The binder covers a largely helical patch of its target, a bacterial protein annotated as having membrane fusogenic activity. Hydrophobic side chains lie among charged ones here, and a short loop completes the surface.

The target sequence, possibly one domain of the protein, is: MASVAEFIELRESIEALAGQITLSVKNKAVQDSKDRLEEANRKLETLKSMVASDVQVIVADRLSRQLTGLSAKVETMAAKKPARKTAAKKKEPGATG

The binder is a nanobody (VHH) that starts as: QVQLQESGGGLVQAGGSLRLSCAASGSVSSSDYMGWYRQAPGKQREFVAISSGGFTLEAGSVKGRFTISRDNAKNTVYLQMNSLEPEDTAVYYCNVIIDDEAYWGQGTQVTVSA

Residues are numbered sequentially along each chain, not by an antibody scheme. Structures and outcomes alike are computed rather than measured, with each effect drawn from a comparison of predicted interfaces.

In the starting model, the binder's Tyr33, Phe47 and Ile50 gather around target Val57, while its Tyr37, Asn95 and Ile97 meet target Asp54. Phe55 and Leu57 of CDR2 extend the footprint. This is the first working design.

## Step 1: Positions 33 and 55

Tyr33→Asn in CDR1 with Phe55→Asn in CDR2 is predicted to be severely damaging. Tyr33 lies against target Val57, Ile58 and Asp61 and hydrogen-bonds to that aspartate, while Phe55 covers target Ala60 and Asp61. The variant has no reliable placement on the target, probably because small amides cannot replace the packing of aromatic rings. Neither swap is kept.

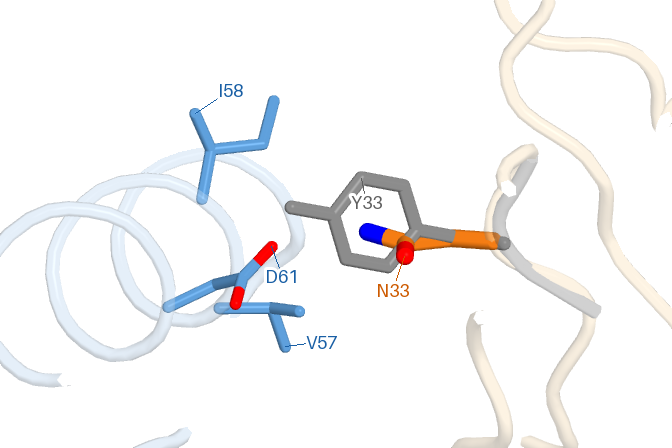
Tyr33→Asn laid onto the earlier pose, with the old side chain gray, the new one orange and target Val57, Ile58 and Asp61 blue. Here and below, any dashes link polar atoms that lie close in one sampled model; the text counts only contacts that most of the models share.

## Step 2: Position 53

Gly53→Ile in CDR2 is computed to be favorable. The glycine has no lasting contact with the target, whereas Ile53 makes a backbone hydrogen bond to target Arg65. Since the bond uses the main chain, the isoleucine may help indirectly, by restricting a flexible loop to a shape that suits the arginine. Ile53 enters the working design.

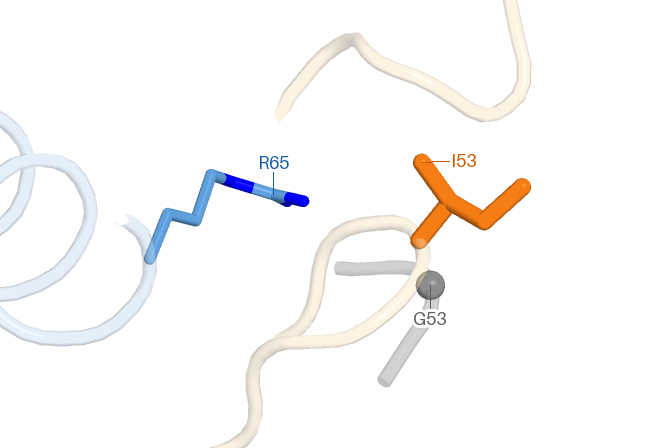
Gly53→Ile beside target Arg65.

## Step 3: Position 57

With Leu57→Pro in CDR2, the nanobody is predicted to bind far more weakly. Leu57 rests against target Lys48 and Val51, a natural match for a leucine, since much of a lysine side chain is hydrocarbon. The proline variant finds no convincing pose. Proline has less reach and also constrains the backbone, and either could be responsible. Leu57 stays.

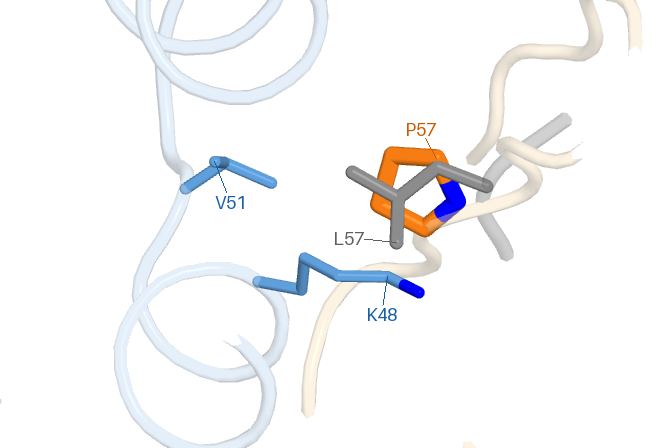
Leu57→Pro with target Lys48 and Val51.

## Step 4: Positions 52 and 54

The CDR2 pair Ser52→Val and Gly54→Ala is computed to be strongly unfavorable. Both original residues only graze target Arg65, yet the modelled complex becomes uncertain without them. Such light contacts hardly explain the loss; perhaps the loop has no room for added bulk, or needs a conformation that glycine allows. The pair is dropped.

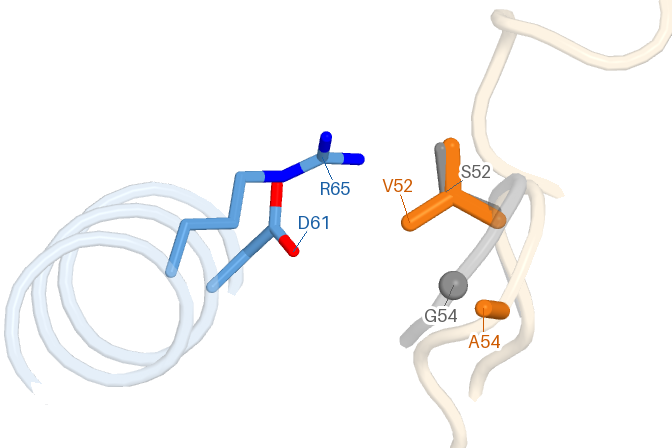
Ser52→Val and Gly54→Ala near target Asp61 and Arg65.

## Step 5: Positions 28 and 58

Val28→Ile in CDR1 together with Glu58→Tyr in CDR2 is predicted to be advantageous. Neither position touches the target consistently, before or after, so the contacts do not explain the gain, and it cannot be assigned to either swap. Both join Ile53 in the working design.

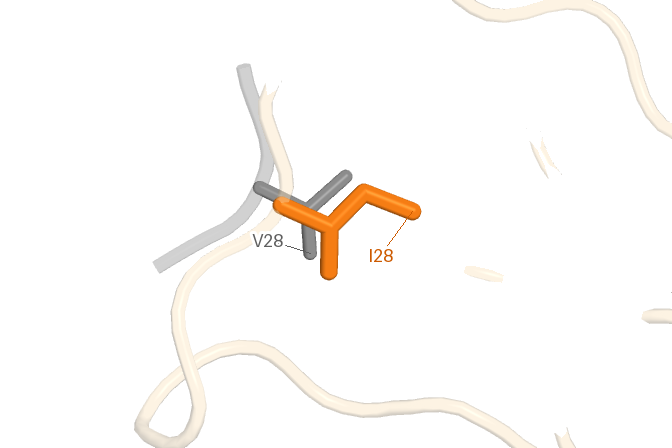
Val28→Ile, with no target residue near enough to draw.

## Step 6: Position 100

Asp100→Glu in CDR3 is predicted to be tolerated, with essentially no change. Either residue leans on target Ile58. Glutamate keeps the charge and adds a methylene, but the extra reach finds no new partner. The working design keeps Asp100.

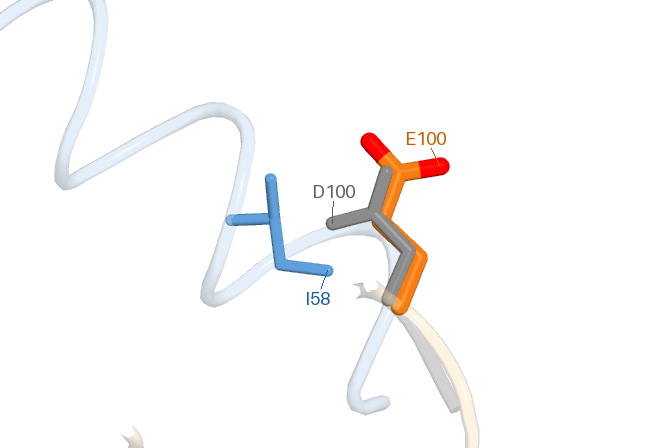
Asp100→Glu against target Ile58.

## Step 7: Positions 50, 54 and 57

Combining Ile50→Phe, Gly54→Asn and Leu57→Gln in CDR2 is predicted to be very damaging. Beforehand, Ile50 touches target Val57, Gly54 brushes target Arg65, and Leu57 covers target Lys48 and Val51. Afterward, no binding mode is well defined. Crowding by the ring, an altered loop or a polar group at a hydrophobic contact could each contribute. All are discarded.

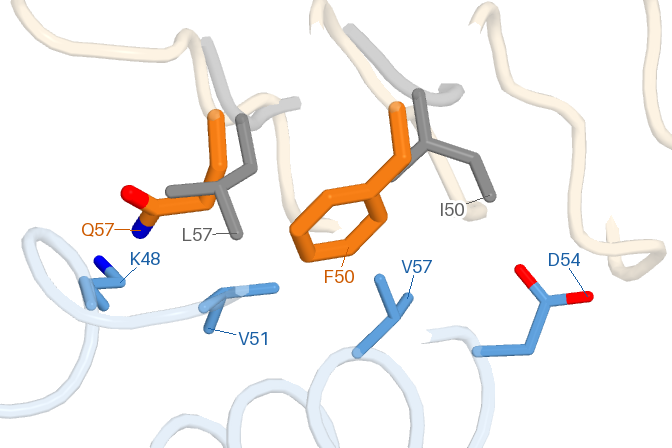
Leu57→Gln and Ile50→Phe overlaid on the earlier pose, with target Lys48, Val51, Asp54 and Val57.

## Step 8: Positions 53 and 55

A variant carrying Ile53→Pro and Phe55→Ile is predicted to bind much more weakly. Pro53 lacks the backbone hydrogen bond to target Arg65. Ile55 still meets target Ala60 and Asp61 and even reaches Lys48, so touching an extra residue is no guarantee of a better interface. The lost bond, the lost ring or both may be the cause. The working design is unchanged.

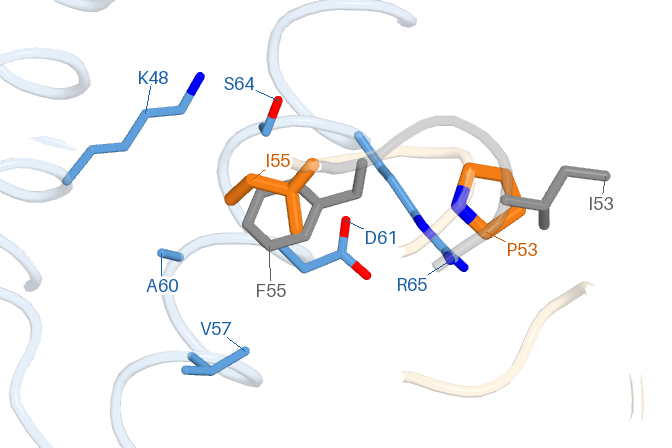
Phe55→Ile and Ile53→Pro among target residues including Lys48, Ala60, Asp61 and Arg65.

## Step 9: Positions 57 and 97

Leu57→Trp in CDR2 with Ile97→Ser in CDR3 is computed to be highly unfavorable. Leucine's fit against target Lys48 and Val51, and isoleucine's against target Asp54, give way to an uncertain complex. Tryptophan may be too large for its site, or serine too small for its own. Neither is adopted.

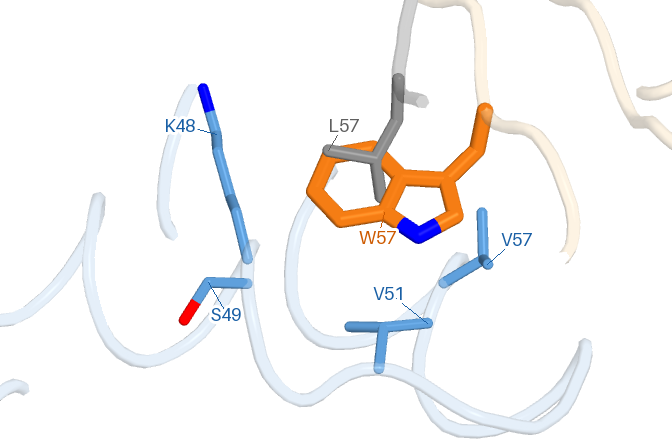
Leu57→Trp with target Lys48, Ser49, Val51 and Val57.

## Step 10: Positions 33 and 97

Together, Tyr33→Asp and Ile97→Tyr are predicted to be severely damaging. The binder can no longer be placed reliably. Aspartate removes the ring that covers target Val57 and Ile58, and would put a negative charge near target Asp61. Tyrosine, for its part, may not fit where Ile97 meets target Asp54. Both are set aside.

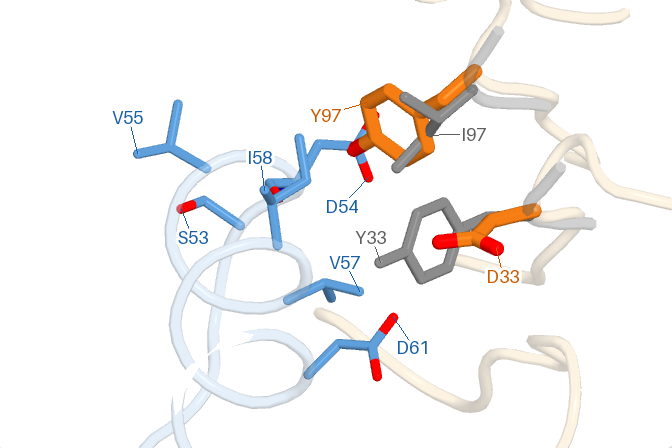
Tyr33→Asp and Ile97→Tyr laid onto the earlier pose, near target Asp54, Val57, Ile58 and Asp61.

## Step 11: Positions 33, 57 and 97

With Tyr33→Leu, Leu57→Phe and Ile97→Thr, the design is predicted to bind far more weakly. No dependable pose emerges. Leu33 is hydrophobic but cannot hydrogen-bond to target Asp61, Phe57 offers a different shape to target Lys48 and Val51, and Thr97 has less surface for target Asp54. Broadly similar chemistry appears insufficient in this combination, which is not kept.

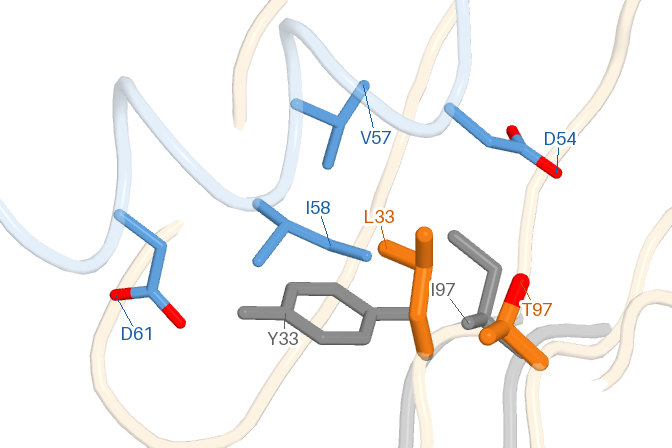
Tyr33→Leu and Ile97→Thr overlaid on the earlier pose, with target Asp54, Val57, Ile58 and Asp61.

## Step 12: Positions 57, 95 and 97

The set Leu57→Asp, Asn95→Ser and Ile97→Trp is computed to be strongly unfavorable. In the working design, Asn95 of CDR3 hydrogen-bonds to target Asp54, with Ile97 packed alongside. The variant has no settled position. Serine may fall short of that aspartate and tryptophan may crowd it, while Asp57, despite the nearby target Lys48, would be a poor partner for target Val51. None carries forward.

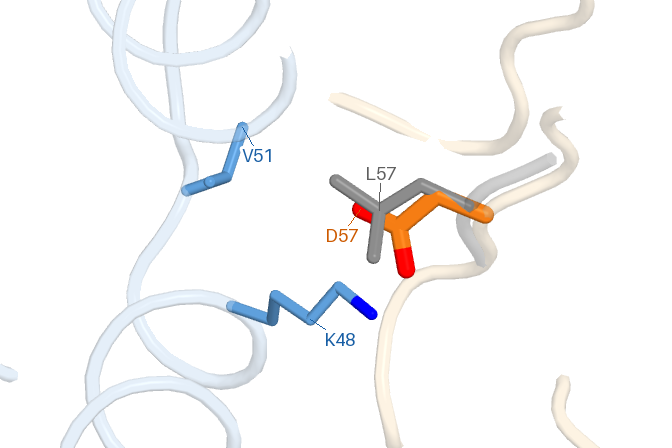
Leu57→Asp laid onto the earlier pose, beside target Lys48 and Val51.

## Step 13: Positions 33, 50 and 95

Swapping Tyr33→Ala, Ile50→Leu and Asn95→His is predicted to be very damaging. The original residues span target Asp54, Val57, Ile58 and Asp61, and without them the model gives no trustworthy arrangement. Alanine removes the most surface, but the changed branching at binder position 50 or the ring at 95 could also matter. The working design stands.

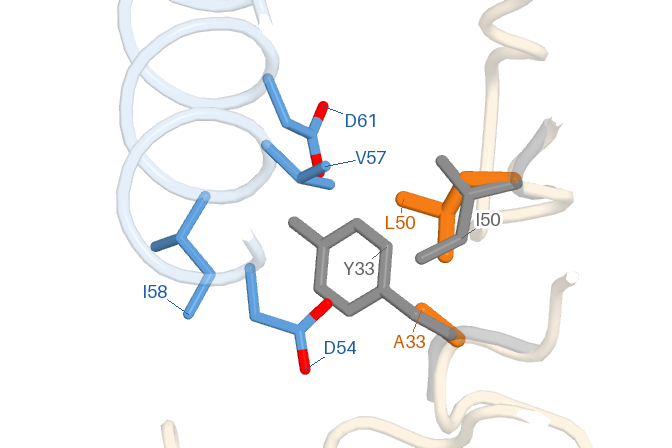
Tyr33→Ala and Ile50→Leu overlaid on the earlier pose, with target Asp54, Val57, Ile58 and Asp61.

## Step 14: Positions 33 and 55

Tyr33→Arg with Phe55→Tyr is computed to be highly unfavorable. Arginine could in principle replace tyrosine's hydrogen bond to target Asp61 with a salt bridge, but no credible complex forms. It may cover target Val57 and Ile58 poorly, or the new hydroxyl on Tyr55 may be hard to accommodate near target Ala60 and Asp61. Both swaps are dropped.

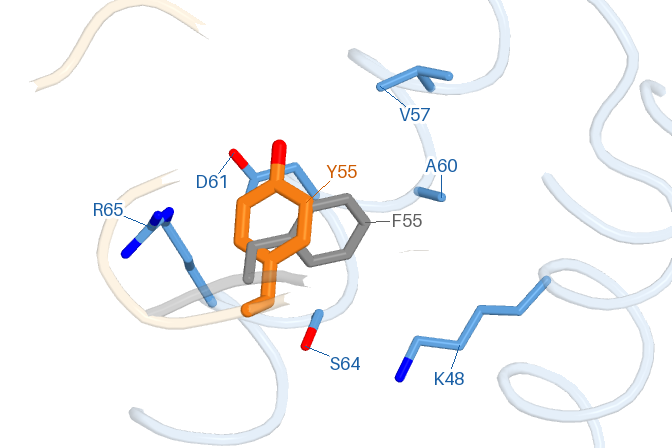
Phe55→Tyr laid onto the earlier pose, among target residues including Ala60, Asp61 and Ser64.

## Step 15: Positions 55 and 57

After Phe55→Leu and Leu57→Phe, the nanobody is predicted to bind much more weakly. The side chains simply trade places, yet their packing against target Ala60 and Asp61, and against Lys48 and Val51, gives way to an ill-defined pose. Composition is unchanged, which suggests that shape at each site matters beyond overall hydrophobicity. The original order stays.

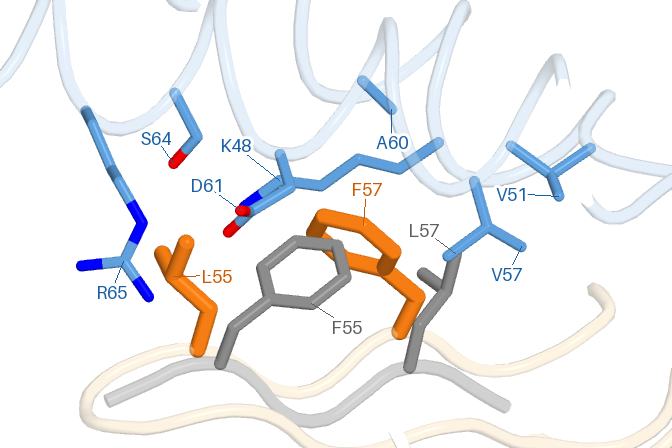
Phe55→Leu and Leu57→Phe with target residues including Lys48, Val51, Ala60 and Asp61.

## Step 16: Positions 56, 100 and 102

With Thr56→Ile in CDR2 and Asp100→Glu and Ala102→Ser in CDR3, the design is predicted to bind more tightly. Ala102 only skims target Asp54, whereas Ser102 hydrogen-bonds to it, a hydroxyl being a good donor for a carboxylate. Glu100 keeps the contact with target Ile58 and made no appreciable difference alone in step 6. The new bond is a plausible explanation, although Ile56, which like the threonine has no consistent target contact, could help indirectly. All three enter the working design.

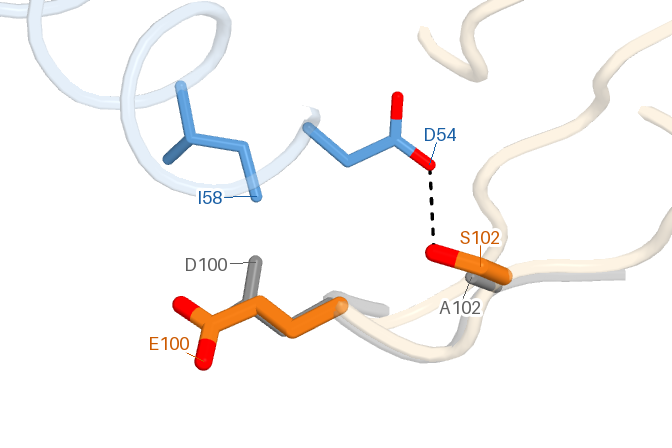
Asp100→Glu and Ala102→Ser with target Asp54 and Ile58.

## Step 17: Positions 52 and 53

Ser52→Phe with Ile53→Val is predicted to be severely damaging. Ser52 lightly touches target Arg65, and the Ile53 backbone hydrogen-bonds to it; the variant cannot be positioned with any certainty. Valine has the same backbone groups, so the cause may be a loop reshaped by the bulky ring, the shorter side chain or both. Neither swap is kept.

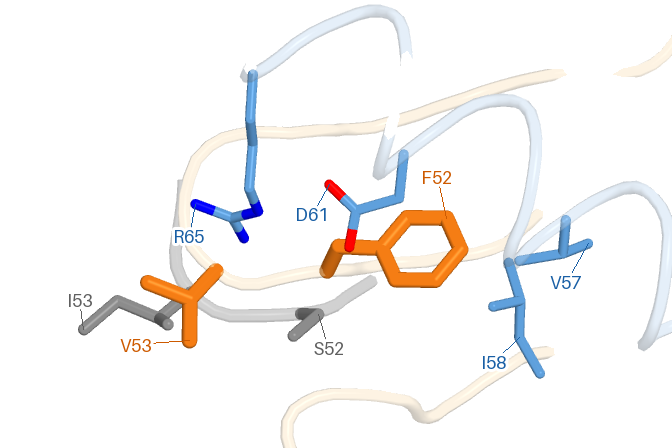
Ser52→Phe and Ile53→Val overlaid on the earlier pose, with target Val57, Ile58, Asp61 and Arg65.

## The resulting design

The best design comes from step 16 and carries Val28→Ile, Gly53→Ile, Thr56→Ile, Glu58→Tyr, Asp100→Glu and Ala102→Ser. It is predicted to bind far more tightly than the start, and its interface is modelled with confidence.

Its sequence is: QVQLQESGGGLVQAGGSLRLSCAASGSISSSDYMGWYRQAPGKQREFVAISSIGFILYAGSVKGRFTISRDNAKNTVYLQMNSLEPEDTAVYYCNVIIDEESYWGQGTQVTVSA

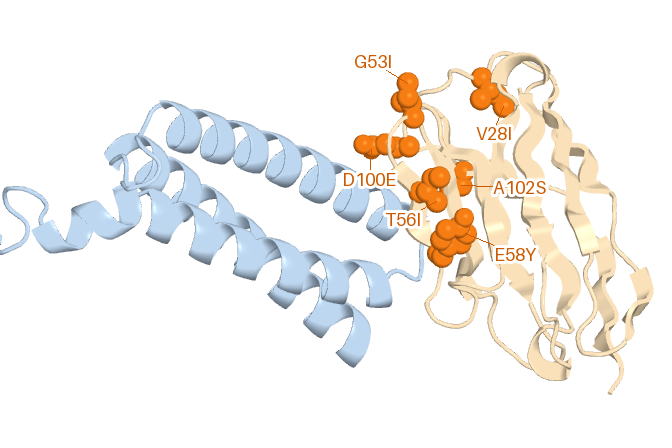
The whole final complex, with the target pale blue, the binder pale orange and the side chains that differ from the start as orange spheres.

## What this target wants

The predictions favor closely fitted aromatic and aliphatic side chains over the helical surface. Binder Tyr33 covers target Val57 and Ile58 while bonding to Asp61, and binder Phe47 and Ile50 also close around that valine. Binder Phe55 lies across target Ala60, Asp61 and Ser64, and binder Leu57 fits against target Lys48 and Val51.

They also favor neutral hydrogen-bonding partners for target Asp54 and Arg65. The aspartate is met by binder Tyr37, Asn95 and Ser102, with Ile97 packed against it, and the arginine by the backbone of binder Ile53. The framework residues Tyr37 and Phe47 are never varied, so their case rests on contacts alone.

The predictions disfavor proline at binder position 57, and combinations that change the size, shape or polarity of Tyr33, Ile50, Phe55, Leu57, Asn95 or Ile97, or that enlarge Ser52 or Gly54. Those combinations leave individual blame uncertain. The computed gains all come from leaving this core intact and changing residues around it.